# Fitting a nanobody to a helical surface of mixed chemistry

How can a binder cover exposed leucines while also satisfying the charged side chains around them? That is the problem posed by this largely helical site on a tetracyclin repressor-like C-terminal domain-containing protein from Eubacteriales.

Target sequence: MSSFEQAPGKEQGARLLELLLQSLEQWQKVSSRPDAVACAAFLHGQIYGLATALRLFFPGPGNLGEQAALALRPLLTQHHCDCAPANKKGDL

Starting nanobody (VHH): QVQLQESGGGLVQAGGSLRLSCAASGSISGRTLTTWYRQAPGKQREWVATMTNSGYADYASSVEGRFTLSRDNAKNTVYLQMNSLKPEDTAVYYCNLFYRAREYWGQGTQVTVSS

Here is the predicted structure of the unmutated complex.
């Protein structure tokens, strides 16, 4: 594996993962603020939506979908959300 | 541009320890996602462990409790401490860095665990 090139679809996927990481960073800054409930909810939805899309388009070990799921695990342990239960196998 | 260099592999007896290093050259500031993978001959590449920039780490069930990630930000290096090694840990270990919407891969370092 001395030379790696991103495939065309994987390049777009990498941009989505970057947006997920940016959104997660912002969510962590605002999630405890009582005056930022709407912003926190928007970021939460964006993070889960991006992760879902990445898992659908880039499945399998070592791919962007797995990286997205791993990156958002702190969100799952810090925040309860009825719309995205964390206890289902294969779900975020 | 970023380049990664893995090191620290080698031959070790079962029960032994090794520490792998993934050193990034170049300018790194901001969010990163660092992931170790391994690939044994004839098998698919397998996730081993992942560390976020905030220091959150997670591990594959096959290595949890035996492997530990750590980071030295001054050296732009992530370490994988591998303890209680088993023959089934034998593989080429690869470091992956996700930074600024790009993936960077090292060339791999061989770990061989003899029984």

Residues are numbered sequentially along each chain, not by an antibody scheme. All structures here are computed, and each effect is judged from the modelled interface rather than measured.

At the start, the binder's Phe98 rests against target Ala14, Leu17, Glu18 and Leu21, and its Leu33 meets target Gln67 and Ala71. Salt bridges join binder Arg31 to target Glu18 and Glu25, binder Asp58 to target Arg73, and binder Glu103 to target Lys10.

## S54D and A57T

What happens when CDR2 takes both S54D and A57T?

Result: The predicted effect is positive. Neither original residue touches the target steadily, nor does Thr57, but Asp54 hydrogen-bonds to target Gln28. Binder Tyr37 also gains a hydrogen bond to target Glu66. These bonds may help, though neither substitution is tested alone. Both are carried forward.

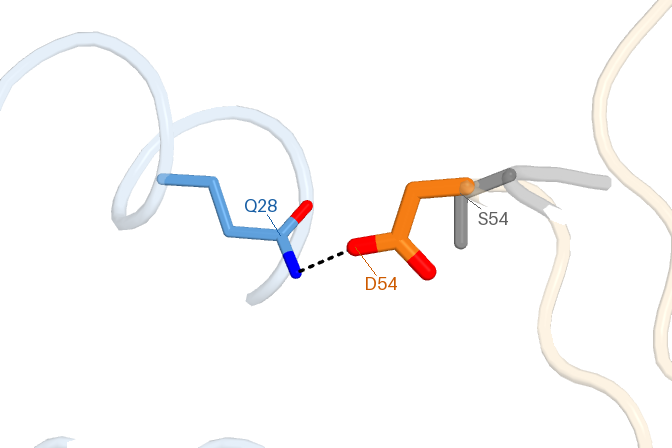
S54D beside target Gln28, with the old side chain gray, the new one orange and the target blue. The close-ups each come from a single predicted structure, whose polar contacts are dashed; some don't hold up in repeat predictions, and the text doesn't count them.

## D58E

How does D58E, a longer acid in CDR2, compare with the best design so far?

Result: It is predicted to diminish binding. Asp58 now only grazes target Arg73, whereas Glu58 forms a salt bridge with it and touches target Leu70. Binder Tyr37 trades its bond to target Glu66 for one to the Gly62 backbone. These contacts do not explain the decline, and Asp58 stays.

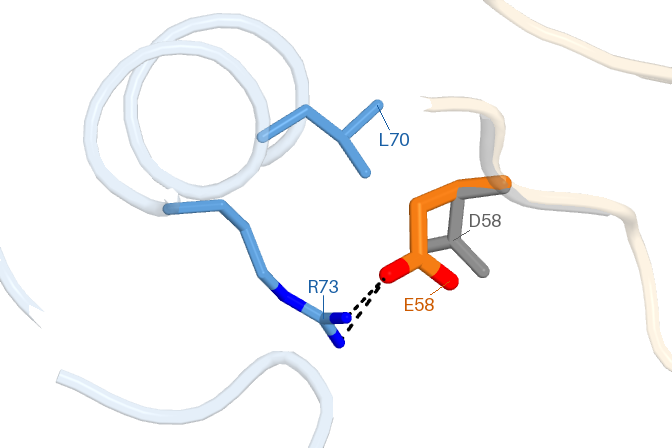
D58E near target Leu70 and Arg73, with the old binder overlaid on the new pose.

## L33G

What does L33G do by removing a side chain from CDR1?

Result: The variant is predicted to destabilize the complex greatly. Leu33 lies against target Gln67 and Ala71, and with glycine no reliable binding arrangement emerges. Lost nonpolar surface or a looser loop could be responsible.

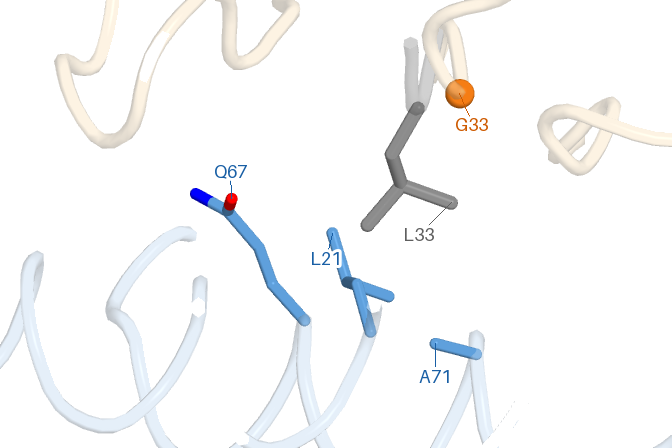
L33G overlaid on the earlier pose, near target Leu21, Gln67 and Ala71.

## F98Y and R100I

In CDR3, F98Y adds a hydroxyl and R100I removes a charge. What follows?

Result: The predicted effect is strongly negative. Phe98 covers the patch around target Leu17 and Leu21, while binder Arg100 only brushes target Glu18. The variant cannot be placed with confidence. Burying a hydroxyl may be costly, but either substitution could contribute.

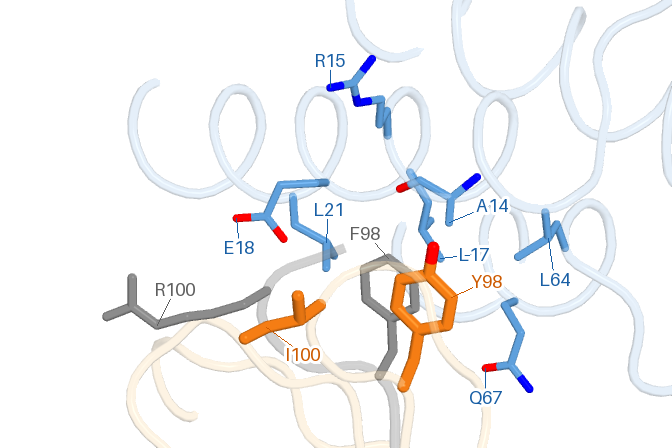
F98Y and R100I with target residues including Ala14, Leu17, Glu18 and Leu21.

## Y56G

What comes of deleting an aromatic ring from CDR2 with Y56G?

Result: Predicted binding is essentially unchanged. Tyr56 leans on target Pro74, and glycine makes no lasting contact, so the ring seems to add little in this pose. The best design so far keeps Tyr56.

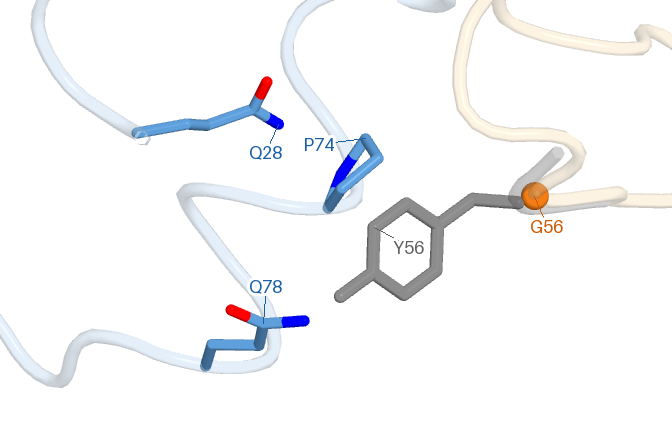
Y56G near target Gln28, Pro74 and Gln78.

## Y56T and F98Y

What if F98Y is paired with Y56T?

Result: This pair is predicted to diminish binding sharply. It alters the residues facing target Pro74 and the Leu17 patch, and the model gives no trustworthy new contacts. Since position 56 tolerates glycine, suspicion falls on Tyr98, without proof.

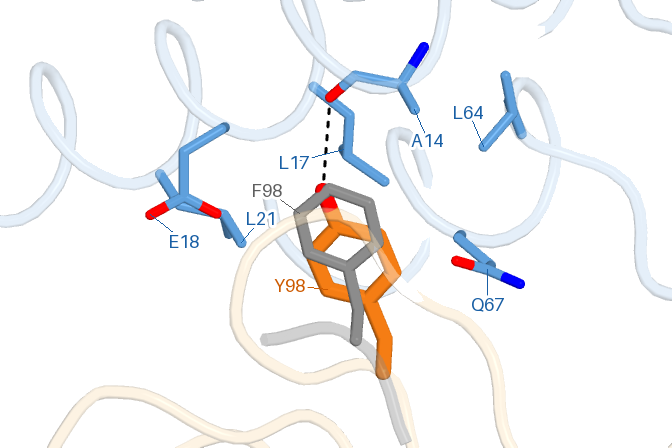
F98Y among target Ala14, Leu17, Glu18, Leu21, Leu64 and Gln67.

## R31Q and D58Y

How does the binder fare when R31Q in CDR1 and D58Y in CDR2 each remove a charge?

Result: The predicted effect is large and negative, with no dependable pose. Glutamine cannot reproduce the salt bridges from binder Arg31 to target Glu18 and Glu25. That seems a likelier cause than losing the faint touch of Asp58 on target Arg73, though the bulk of Tyr58 may also matter.

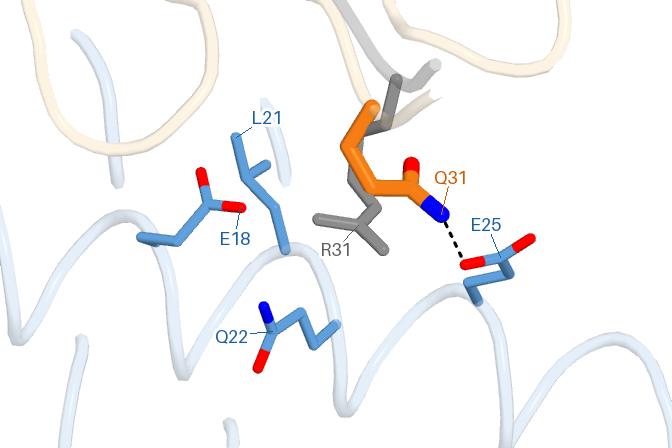
R31Q facing target Glu18, Leu21, Gln22 and Glu25.

## L33D and F98W

L33D introduces an acid and F98W a larger ring. How does the site respond?

Result: Together they are predicted to destabilize the complex severely. The original residues cover target Gln67, Ala71 and the Leu17 patch, and where their replacements sit is uncertain. Aspartate may be costly to strip of water, and tryptophan may not fit.

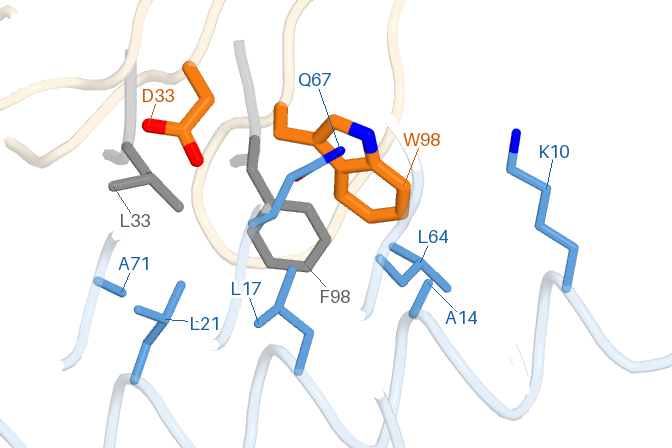
F98W and L33D with target residues including Leu17, Leu21, Gln67 and Ala71.

## R31M and F98T

What do R31M and F98T do in combination?

Result: They are predicted to diminish binding greatly, and no convincing complex emerges. Methionine at binder position 31 has no charge to offer target Glu18 and Glu25, while threonine offers the target's leucines less surface than Phe98. The two effects cannot be separated.

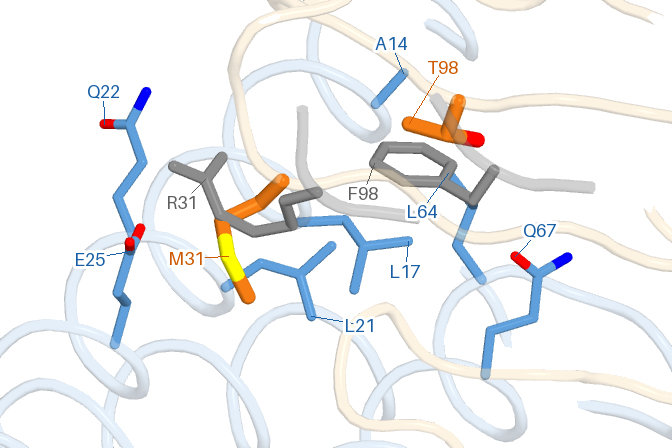
R31M and F98T near target Ala14, Leu17, Leu21, Gln22 and Glu25.

## L33I

L33I moves the branch point of a CDR1 side chain. What is the effect?

Result: The substitution is predicted to boost binding. Like leucine, Ile33 touches target Gln67, but it exchanges Ala71 for Leu17 and Leu21 as the pose shifts. In the binder's framework, Trp47 moves from target Leu70 to Pro61 and Gly62, and Tyr37 bonds to the target's Gly62 backbone instead of Glu66. A better hydrophobic fit plausibly explains the gain, and Ile33 joins the best design so far.

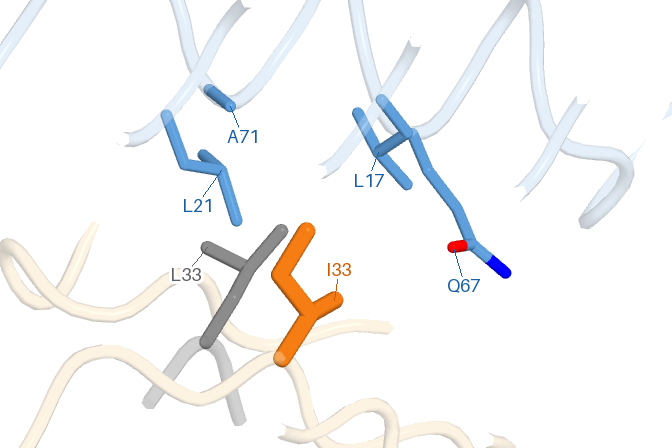
L33I among target Leu17, Leu21, Gln67 and Ala71.

## D54Y

What happens when D54Y puts a ring in place of a CDR2 acid?

Result: A strongly negative effect is predicted. Asp54 now sits against target Pro74, whereas Tyr54 reaches target Leu24. Binder Thr52, Tyr56 and Asp58 lose their respective contacts with target Ala71, Thr77 and Leu70, suggesting that the ring unseats its neighbours.

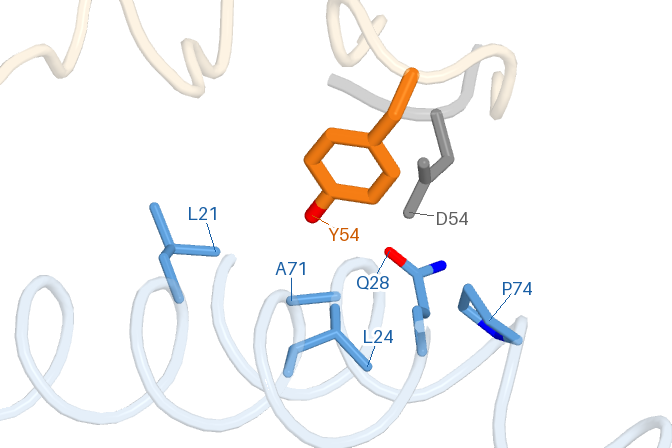
D54Y with target Leu21, Leu24, Gln28, Ala71 and Pro74.

## A101V

How does CDR3 take the extra bulk of A101V?

Result: Valine is predicted to destabilize the complex. Ala101 touches target Glu18 and makes a backbone hydrogen bond to it. Val101 adds packing against target Ala14 and Arg15 but loses that bond, and binder Arg31 loses its salt bridges. The added packing apparently fails to repay those losses.

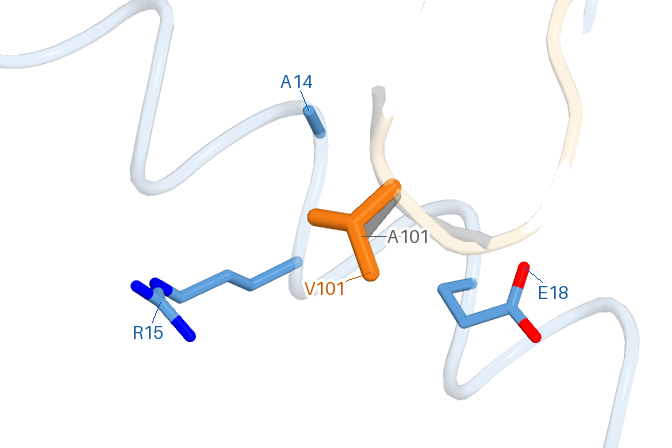
A101V beside target Ala14, Arg15 and Glu18.

## F98M and R102T

What follows from making F98M and R102T together in CDR3?

Result: The pair is predicted to stabilize the complex. Met98 keeps only target Ala14 among the partners of Phe98, and binder Ala101 gains contact with that same alanine. Neither Arg102 nor Thr102 steadily touches the target. The contacts do not clearly explain the gain, and neither substitution can be credited alone. Both are carried forward.

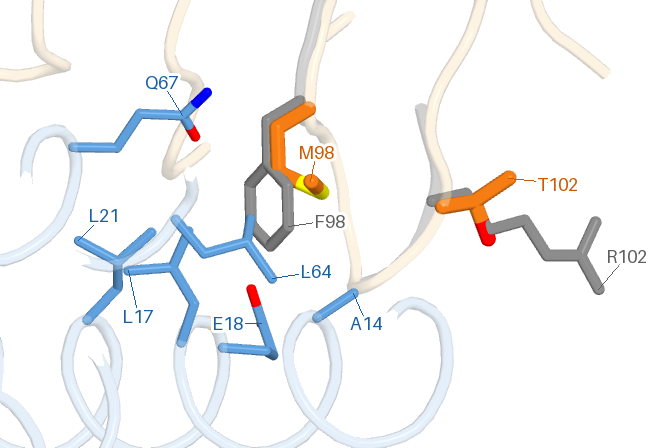
F98M and R102T with target residues including Ala14, Leu17, Glu18 and Leu21.

## M98S

What if M98S makes this CDR3 position small and polar?

Result: Serine is predicted to diminish binding steeply. Met98 reaches target Ala14, while the variant has no reliable placement. Despite methionine's sparse contacts, the position appears to need nonpolar bulk.

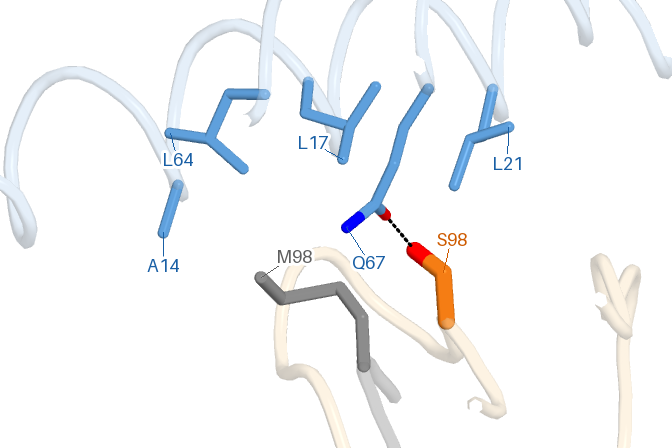
M98S near target Ala14, Leu17, Leu21, Leu64 and Gln67.

## R31H and A101L

How do R31H in CDR1 and A101L in CDR3 fare together?

Result: Their predicted effect is strongly negative, and the new contacts are uncertain. Histidine, shorter than arginine and mostly neutral, is probably a poor partner for target Glu18 and Glu25. Leucine may also crowd target Ala14 and Arg15, where binder Ala101 sits.

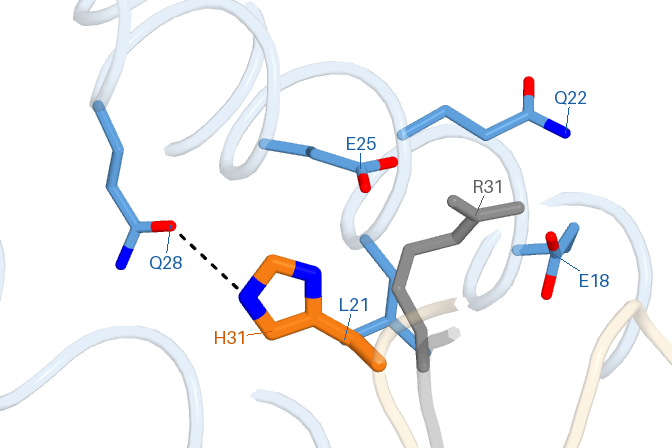
R31H facing target Glu18, Leu21, Gln22, Glu25 and Gln28.

## D54E

What does lengthening a CDR2 acid with D54E do?

Result: The predicted effect is about neutral. Both acids rest against target Pro74, so the extra methylene seems to fit without adding anything. Asp54 stays.

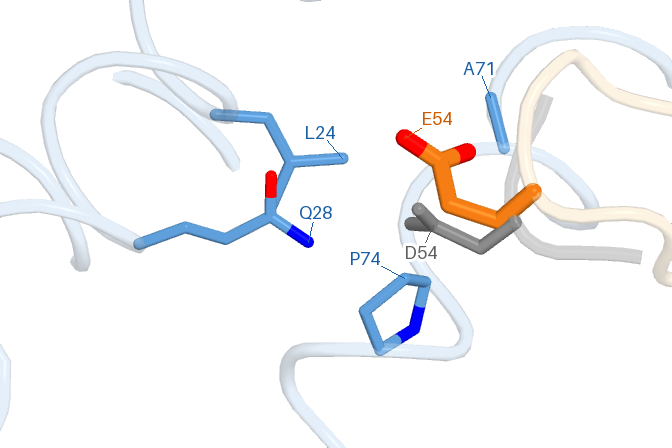
D54E near target Leu24, Gln28, Ala71 and Pro74.

## M98Y

What happens when M98Y alone returns a ring to CDR3?

Result: Tyrosine is predicted to destabilize the complex greatly. The contact between Met98 and target Ala14 gives way to an unresolved interface. This variant isolates Tyr98, and because phenylalanine is accommodated in earlier designs, the hydroxyl's polarity or added length is the likely problem.

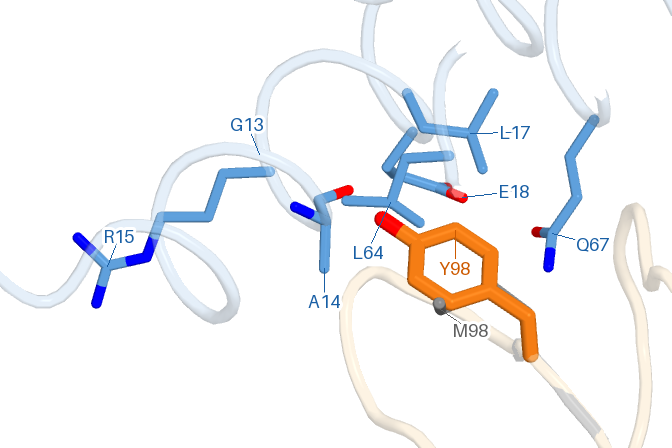
M98Y overlaid on the earlier pose, near target Ala14, Leu17, Glu18 and Leu64.

## Y56R

How does a positive charge in CDR2, from Y56R, affect the complex?

Result: It is predicted to diminish binding by a wide margin, leaving no credible pose. By now Tyr56 lies against target Leu70, Arg73 and Pro74 and hydrogen-bonds to Thr77. Arginine may forfeit this fit and be repelled by target Arg73. The earlier tolerance of glycine comes from a pose in which the ring does less.

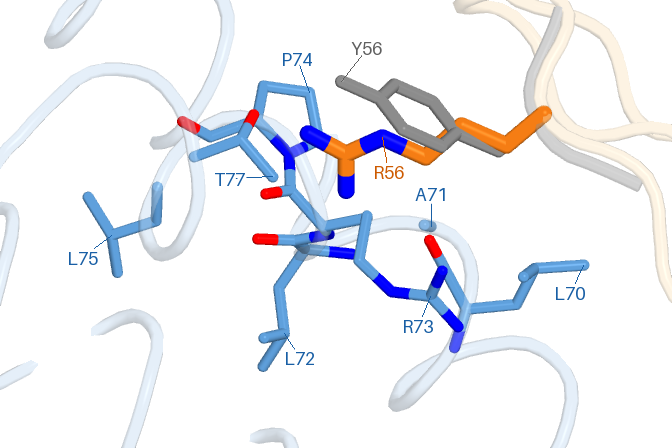
Y56R overlaid on the earlier pose, near target Leu70, Arg73, Pro74 and Thr77.

## The final design and what this target wants

The best design overall carries L33I, S54D, A57T, F98M and R102T. Together these are predicted to boost binding greatly over the start, with a confidently modelled interface.

Final sequence: QVQLQESGGGLVQAGGSLRLSCAASGSISGRTITTWYRQAPGKQREWVATMTNDGYTDYASSVEGRFTLSRDNAKNTVYLQMNSLKPEDTAVYYCNLMYRATEYWGQGTQVTVSS

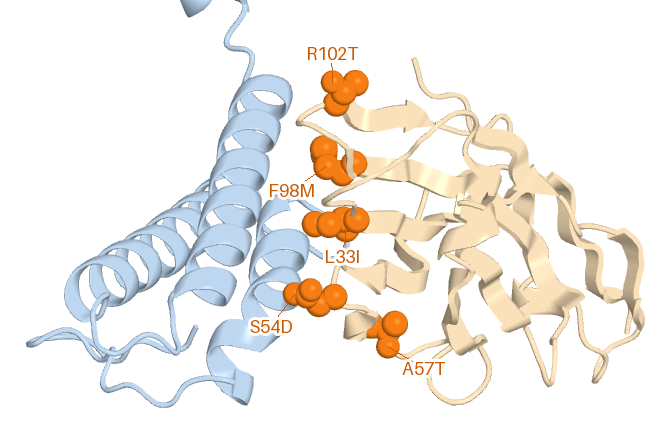
The final complex, with the target pale blue, the binder pale orange and side chains that differ from the start as orange spheres.

The predictions favor well-fitted nonpolar side chains at binder positions 33 and 98: isoleucine against target Leu17, Leu21 and Gln67, and methionine (introduced with Thr102) against target Ala14. They disfavor glycine at 33 and serine or tyrosine at 98. They also favor keeping binder Arg31 opposite target Glu18 and Glu25, although it is only ever replaced alongside another substitution. Alanine at 101 is preferred to valine, which costs those salt bridges.

In CDR2, the predictions favor either acid over tyrosine at 54, and tyrosine over arginine at 56, both beside target Pro74. Aspartate is preferred to glutamate at 58. Binder Tyr37 and Trp47 meet the target loop around Gly62, and binder Glu103 pairs with target Lys10, though none of these is varied. Above all, the predictions argue against added bulk that wins a local contact while displacing others.